# A minibinder against a Raoultibacter RelB/DinJ family antitoxin

A cysteine, the only one in the target, sits between a serine and a glutamate in a loop just past the end of a helix. That loop, the helix and a second helix nearby formed the main site for a 92-residue minibinder against this type II toxin-antitoxin system RelB/DinJ family antitoxin from Raoultibacter. All structures here were computed rather than measured, and each verdict on binding is a prediction from a modeled interface.

Target sequence: MYTTVSARLDARLKEEAEAVLSALGISHSAAIAALYSQIVFQQGLPFDVRIPRKNARMGLSYWELRDAVRGIAESCEVRAVWLYGPYATGAADAGSSIDLRIDAEEGSDFDTESFARAVEHLLGVPVRASLTPNLSRKFLNAIKETEEILYERG

Starting binder: MSFLSLDEAIRALEEGKARARINFMRDERGNVFALIQFFDVETGEVIFNELIPLEGKRGRVPPYVVSMHFGGSKEDVDIAKFLIKKILKRAQ

The two are predicted to dock like this:
């Protein structure tokens, strides 16, 4: 007996994934069935979402960066995380770092460096994180048009 | 079924006898989880496995799964311990 699985996905992510699966001749249902089979067999996810530790290049997608930050931030004392700098503007190259602006929970002793190292470990790209109060108003105004929210605690 | 305590599993990681995997997950209902696993490096068997619900709010944020892998290097151990401490602090 069969049943259904449905999922709500980012439309562009879905479209890009569909193109890849189509090029491989794999239906969506077959891909999902294969994933579930491997989850049961391995008692975990059958793949690593991270990029290799080598210097990252044009291969790091916005969606990979966003999900990495969201996953880690949920366990941490952060209210919000914004992306700015070359990864936000689309100007990133092999030497670029990921620049994060962080609003920590009020009264917390947030360990910004350990957070940055965790994100860097996952993505294989240097990460610089700054607490919002440590950034000047001039700097905040300069990044305002290009920064993007990655995580916000509801 | 539990084979080692978390403290024992962390010690095994520090000694290079285990590797670790930490998954951060959000489902379509907005529930947030962390799955902490340790594996024996020689046999591949799971020696610690705990699914931990975290504080979170329902929303219309897309679901995600993020998987992190750790070996016995000082850097890996430090990051894994940092994350585990945060996960336990946020546990429901």
């Amino acid at each position: 007996m069969y049943t259904t699985v449905s999922a709500r996905l980012d439309a562009r992510l879905k479209e890009e994934a569909e193109a890849v699966l189509s090029a491989l001749g794999i239906s969506h249902s077959a891909a999902i069935a294969a994933l579930y089979s491997q989850i049961v067999f391995q008692q975990g996810l059958p793949f690593d979402v991270r990029i290799p530790r080598k210097n990252a290049r044009m291969g790091l997608s916005y969606w990979e960066l966003r999900d990495a930050v969201r996953g880690i931030a949920e366990s941490c004392e952060v209210r919000a995380v914004w992306l700015y700098g070359p990864y936000a503007t689309g100007a990133a190259d092999a030497g670029s770092s990921i620049d994060l602006r962080i609003d920590a929970e009020e009264g917390s002793d947030f360990d910004t460096e350990s957070f940055a190292r965790a994100v860097e470990h996952l993505l294989g790209v240097p990460v610089r994180a700054s607490l919002t109060p440590n950034l000047s108003r001039k700097f905040l105004n300069a990044i305002k048009e290009t920064e993007e929210i990655l995580y916000e605690r509801g | 079924m539990s084979f080692l305590s978390l403290d024992e599993a962390i010690r095994a990681l520090e000694e290079g006898k285990a590797r670790a995997r930490i998954n951060f997950m959000r489902d379509e209902r907005g529930n947030v989880f962390a799955l902490i696993q340790f594996f024996d490096v020689e046999t591949g068997e799971v020696i610690f496995n705990e699914l931990i619900p975290l504080e979170g709010k329902r929303g219309r944020v897309p679901p995600y799964v993020v998987s992190m892998h750790f070996g016995g290097s000082k850097e890996d151990v430090d990051i894994a311990k940092f994350l585990i401490k945060k996960i336990l602090k946020r546990a429901q």

The binder met the target mainly through its fourth strand and second helix. Every mutation was in the binder, and each mutant was compared with the parent sequence, meaning the best design up to that point.

## The binder's sheet and second helix

The first mutant combined F24L, F82W and K86H. Phe24 had rested on the target's Gly71, and Phe82 on its Cys76, Ser114 and Phe115. Lys86 had lain along target residues Ser75 to Glu77, forming a salt bridge with the glutamate. Binding was predicted to stay about the same, so the parent was kept. Leu24 and Trp82 both reached the target's Ile72, and Trp82 also its Ala118, while His86 touched only its Cys76. Added nonpolar contact may have offset the lost salt bridge.

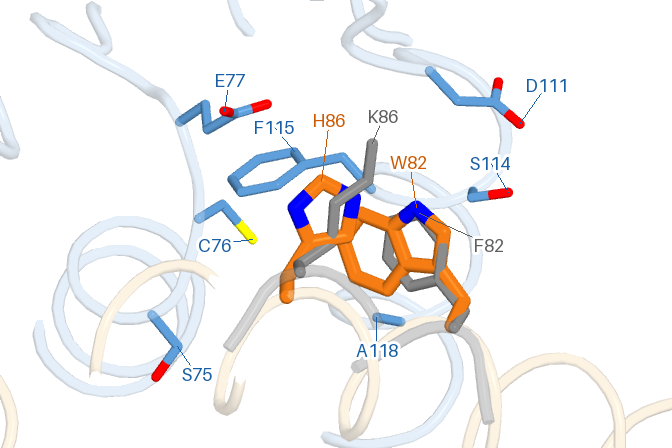
F82W and K86H near the target's Cys76, Glu77 and Phe115, with old side chains gray, new ones orange and target residues blue. Only one of the repeated predictions is pictured each time, with dashes for its possible hydrogen bonds; some don't hold up in repeat predictions, and the text doesn't count them.

R60G, V65I and E75N came next. Val65 had grazed the target's Leu45 and Val49, while Arg60 and Glu75 had no lasting contact. The combination was predicted to impair binding. Ile65 settled against the target's Val49 with a backbone hydrogen bond, and the binder's Ser67 gained a hydrogen bond to target Asp48. These gains did not explain the decline.

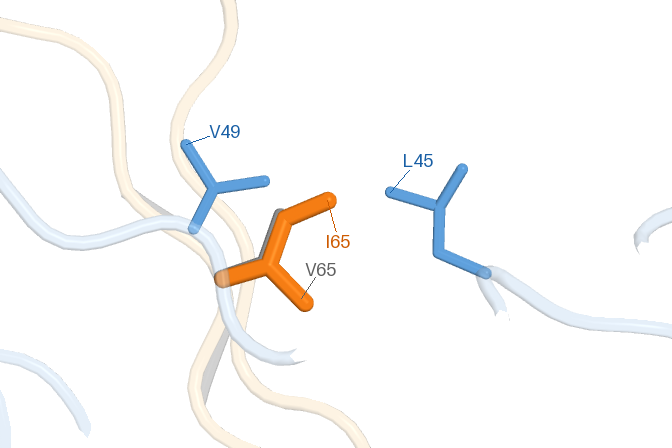
V65I beside the target's Leu45 and Val49.

Among L13V, H69N and D78A, only H69N altered an interface residue: His69 had touched the target's Asp48 and made a backbone hydrogen bond to its His121. The model predicted impaired binding. Asn69 kept the first contact but lost the hydrogen bond, a possible cause, although the other mutations could have affected the binder's fold.

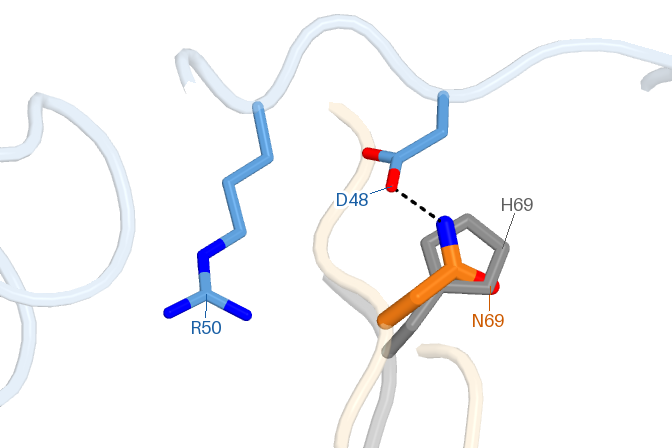
H69N with the target's Asp48 and Arg50.

Another mutant carried E55Y, S67W and R90K. Glu55 had lightly touched the target's Glu74 and Arg153, and Ser67 its Val49, Arg50 and Leu122. Arg90 had lain against the target's Ser75, near its Arg153, bonding to its Cys76 backbone and pairing with its Glu105. Binding was predicted to be severely impaired, and no reliable complex emerged. Tryptophan may have crowded the strand, or lysine may have failed to replace arginine's hydrogen bonding.

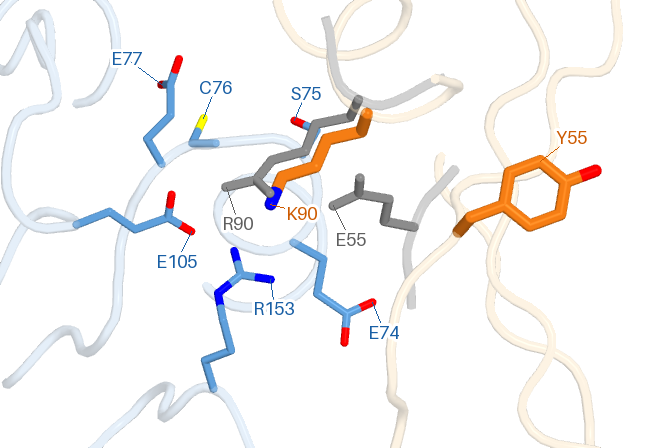
R90K and E55Y near the target's Glu74, Cys76, Glu105 and Arg153.

F24L was then tested alone, removing the ring that lay over the target's Gly71. It was predicted to impair binding. Leu24 only brushed the target's Gly71 and Ser75. Glycine leaves a flat patch on a helix, which a broad ring probably covered better. The accompanying mutations in the first mutant may have masked this cost.

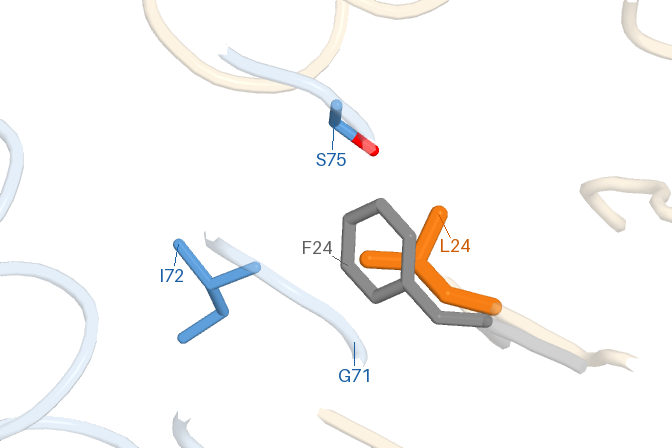
F24L over the target's Gly71, Ile72 and Ser75.

## The loop and strands facing the target's Arg70 and Glu74

K57L, R60E and L83T were introduced together. Lys57 had touched the target's terminal Gly154 and Leu83 its Ala118, while Arg60 had no steady partner. The mutant was predicted to impair binding greatly and could not be placed with confidence. Reduced positive charge near an acidic surface and a smaller side chain at binder position 83 were both plausible causes.

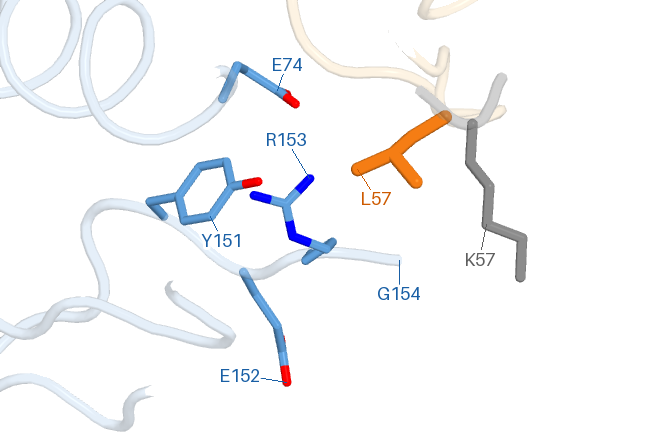
K57L, laid onto the parent's pose, near the target's Glu74 and Tyr151 to Gly154.

E55Q, R60K and I87M changed peripheral residues. Glu55 had skimmed the target's Glu74 and Arg153, Ile87 had skimmed its Ser75, and Arg60 stood clear. The prediction was a large impairment of binding, with no dependable pose. Such sparse original contacts offered no explanation.

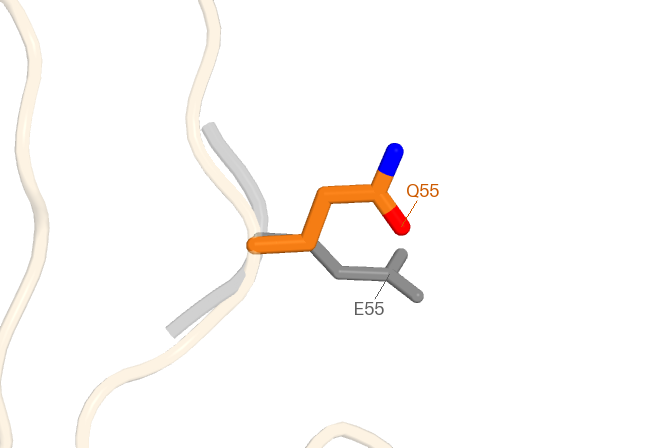
E55Q, with no target residue close enough to be drawn.

Y64W enlarged a ring that had lain across the target's Asp67, Arg70 and Gly71. This single mutation was predicted to impair binding severely, leaving the binder's placement uncertain. The bulkier indole may not have fitted against the helix, and it lacked tyrosine's hydroxyl group.

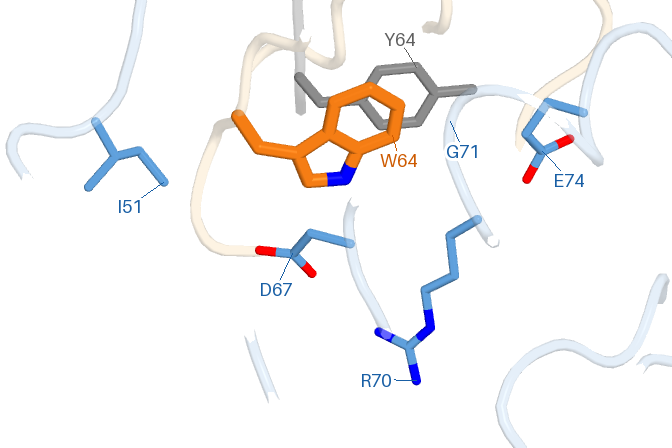
Y64W with the target's Asp67, Arg70, Gly71 and Glu74.

The next mutant joined F24M, E55A and E75M. Phe24 had covered the target's Gly71, Glu55 had grazed its Glu74 and Arg153, and Glu75 had no regular contact. Binding was predicted to be greatly impaired, and the model found no trustworthy arrangement. Losing the ring may have contributed, as with F24L, but its share could not be separated.

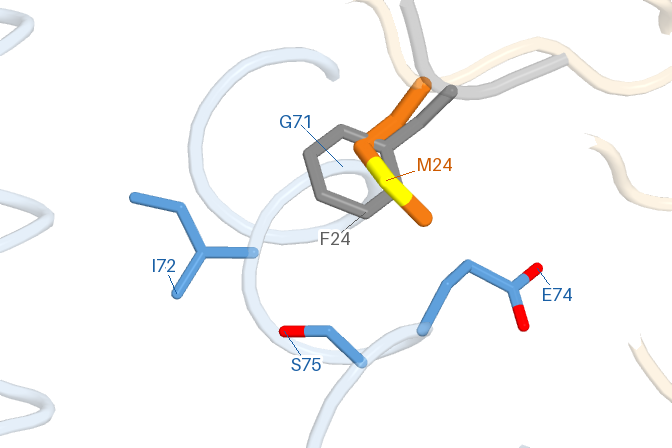
F24M near the target's Gly71, Ile72, Glu74 and Ser75.

## The second helix and the rim of the site

K86Q replaced the lysine that ran along the target's Ser75 and Cys76 and formed a salt bridge with its Glu77. It was predicted to improve binding greatly, and this mutant became the parent sequence. Gln86 hydrogen-bonded to both the backbone and side chain of the target's Glu77 and nestled against its Cys76 and Phe110. The binder's Tyr64 also gained a hydrogen bond to target Glu74. An amide can both donate and accept hydrogen bonds, which probably suited this partly enclosed loop better than a charge did.

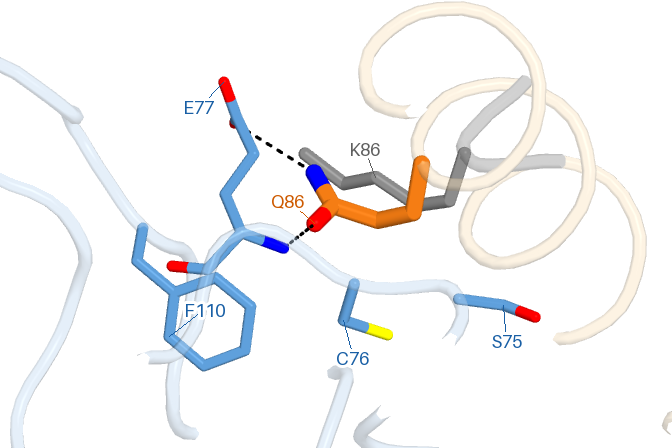
K86Q among the target's Ser75, Cys76, Glu77 and Phe110.

I79E altered a residue that, in the new parent, sat against the target's Arg117, Ala118 and His121. A large impairment of binding was predicted, with no credible pose. Despite the nearby arginine, this spot seemed to need a nonpolar side chain, since burying a carboxylate is costly.

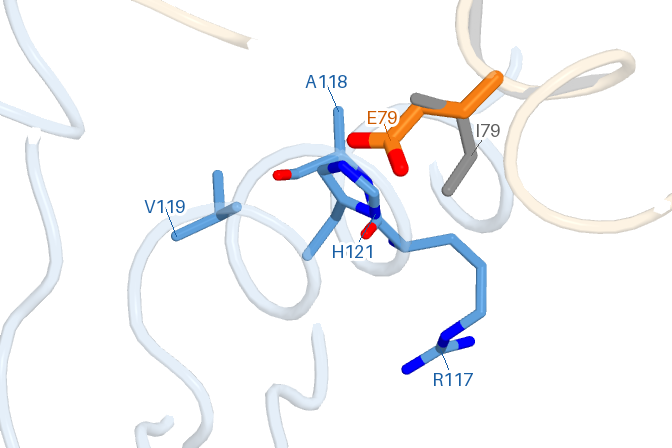
I79E, laid onto the parent's pose, beside the target's Arg117, Ala118 and His121.

P62E changed a loop proline that had just reached the target's Arg70. Predicted binding was essentially unchanged, and the parent stayed. Glu62 formed salt bridges with the target's Arg66 and Arg70, while the binder's Tyr64 lost its hydrogen bond to target Glu74. Exposed salt bridges compete with water and may have added little.

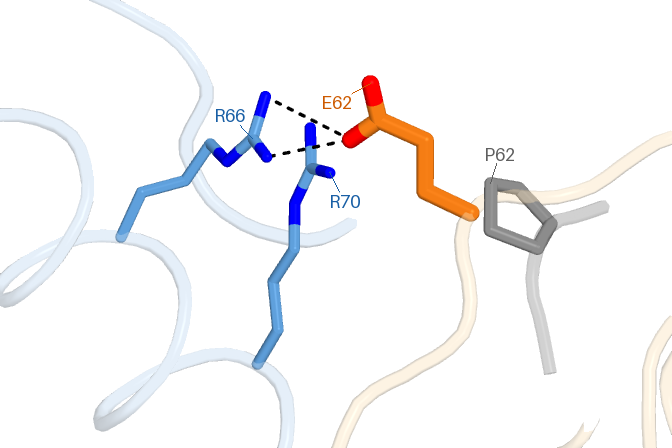
P62E facing the target's Arg66 and Arg70.

F24Q, I79V and K89N followed. Phe24 had by now covered the target's Gly71, Ile72 and Ser75, Ile79 its Arg117, Ala118 and His121, and Lys89 had paired with its Glu77. Together the mutations were predicted to impair binding. Gln24 hydrogen-bonded to the target's Ser75 but left its Ile72, Val79 no longer reached its His121, and Asn89 traded the salt bridge for a hydrogen bond. The new polar contacts apparently did not repay those losses.

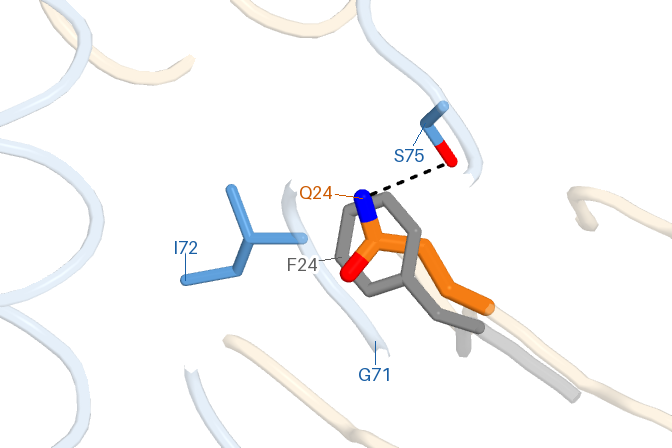
F24Q with the target's Gly71, Ile72 and Ser75.

## Contacts around the target's Glu74 and His121

V32S and F70L were combined with P62E. Val32 had touched the target's Glu74, Phe70 its His121, and Pro62, faintly, its Arg70. This mutant was predicted to improve binding and became the parent sequence. Ser32 hydrogen-bonded to the target's Glu74, Leu70 stayed on its His121, and Glu62 paired with its Arg66, though close to its Asp10. The binder's Tyr64 shifted its hydrogen bond to the backbone of target Arg70. Since P62E alone had been neutral, the gain probably required at least one of the other mutations.

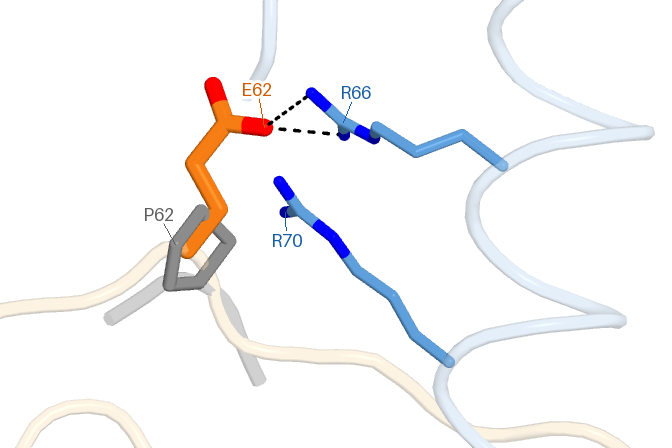
P62E beside the target's Arg66 and Arg70.

E55D, G56R and Q86H were tried on that parent. Glu55 and Gly56 had brushed the target's Glu74, and Gln86 had hydrogen-bonded to its Glu77 while touching its Cys76 and Phe110. Binding was predicted to be strongly impaired. His86 kept the packing but not the hydrogen bonds. Asp55 paired with the target's Arg153 but approached its like-charged Glu74, and Arg56 found no steady partner. Either the lost bonds or the altered loop could have been responsible.

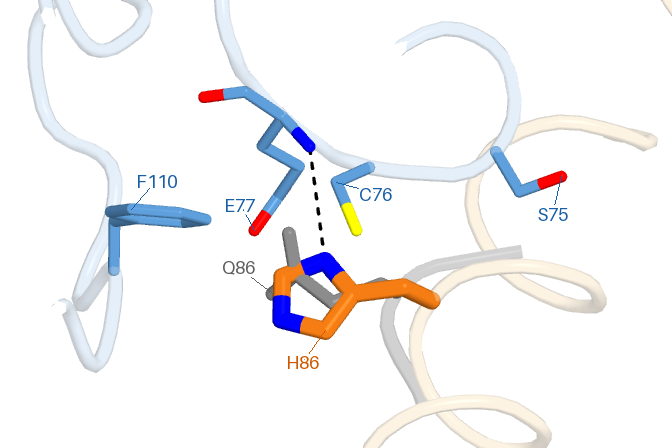
Q86H among the target's Ser75, Cys76, Glu77 and Phe110.

M68Q, H69D and Q86N made up another mutant. Met68 had rested on the target's Ala118 and Leu122, His69 had touched its Asp48 and bonded to its His121, and Gln86 had bonded to its Glu77. The set was predicted to impair binding sharply. Gln68 hydrogen-bonded to the target's His121 and Ala118 backbone, but brought a polar group into a nonpolar patch. Asp69 only skimmed the target's His121, and Asn86, probably too short, touched only its Cys76. Any of these could have contributed.

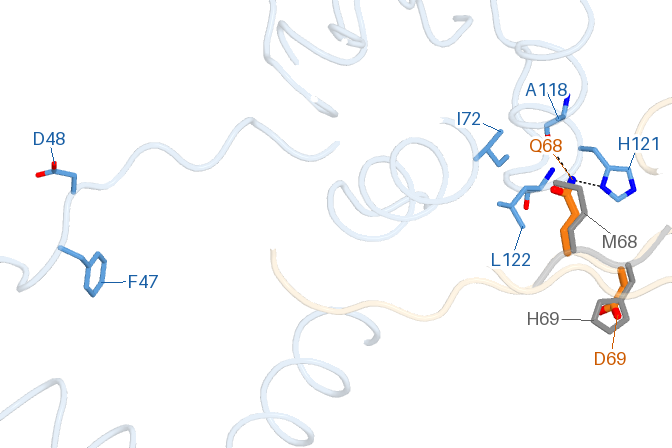
M68Q and H69D near the target's Asp48, Ala118, His121 and Leu122.

In the mutant carrying R26Q, V46L and G72S, Arg26 had formed a salt bridge with the target's Glu74, while Val46 and Gly72 had no steady contact. The mutations were predicted to improve binding and were kept. Gln26 scarcely reached the target's Glu74, and the binder's Ser32 lost its hydrogen bond there. The binder's Arg58 took over the salt bridge and also bonded to the backbone of target Glu152. Removing one arginine may have made room for a better-placed one, though no mutation was isolated.

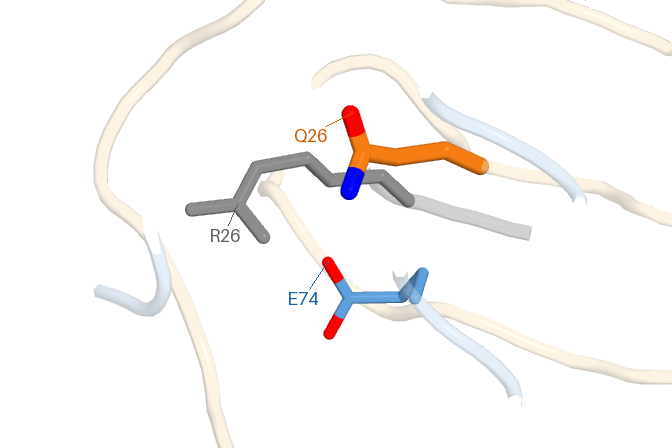
R26Q beside the target's Glu74.

## The resulting interface

That last mutant was the best overall. It carried R26Q, V32S, V46L, P62E, F70L, G72S and K86Q, had a confidently modeled interface, and was predicted to bind far better than the starting design.

Final binder: MSFLSLDEAIRALEEGKARARINFMQDERGNSFALIQFFDVETGELIFNELIPLEGKRGRVEPYVVSMHLGSSKEDVDIAKFLIKQILKRAQ

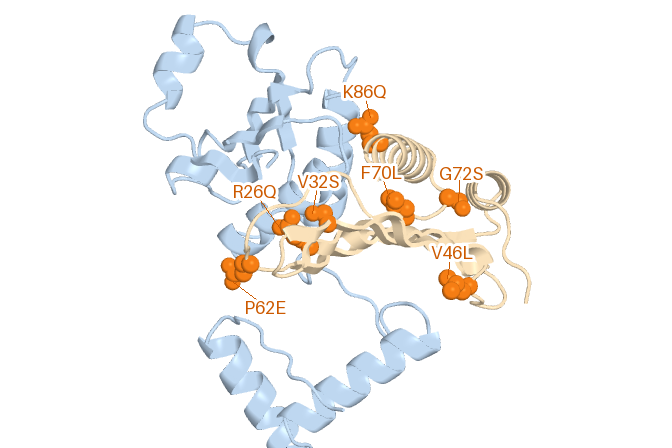
The final complex, with the target pale blue, the binder pale orange and side chains that differ from the start shown as orange spheres.

## What the target wants

The predictions most clearly favored glutamine at binder position 86, with the reach to hydrogen-bond to the target's Glu77 while lying against its Cys76 and Phe110. Over the target's Gly71, they favored the binder's Phe24 and Tyr64. The target's Phe115, Ala118, His121 and Leu122 were covered by nonpolar binder residues, chiefly Val66, Met68, Leu70, Ile79, Phe82 and Leu83, with His69 adding a backbone hydrogen bond. At the rim, the best design offered Arg58 and Arg90 to the target's Glu74 and Lys89 to its Glu77, although an extra exposed salt bridge did not by itself improve predicted binding.

The single mutants argued against leucine at binder position 24, tryptophan at 64 and an acidic residue at 79. Every mutant that changed the binder's Glu55, Arg60 or His69 was also predicted to bind less well, but always alongside other mutations, so the predictions favored leaving them alone only tentatively.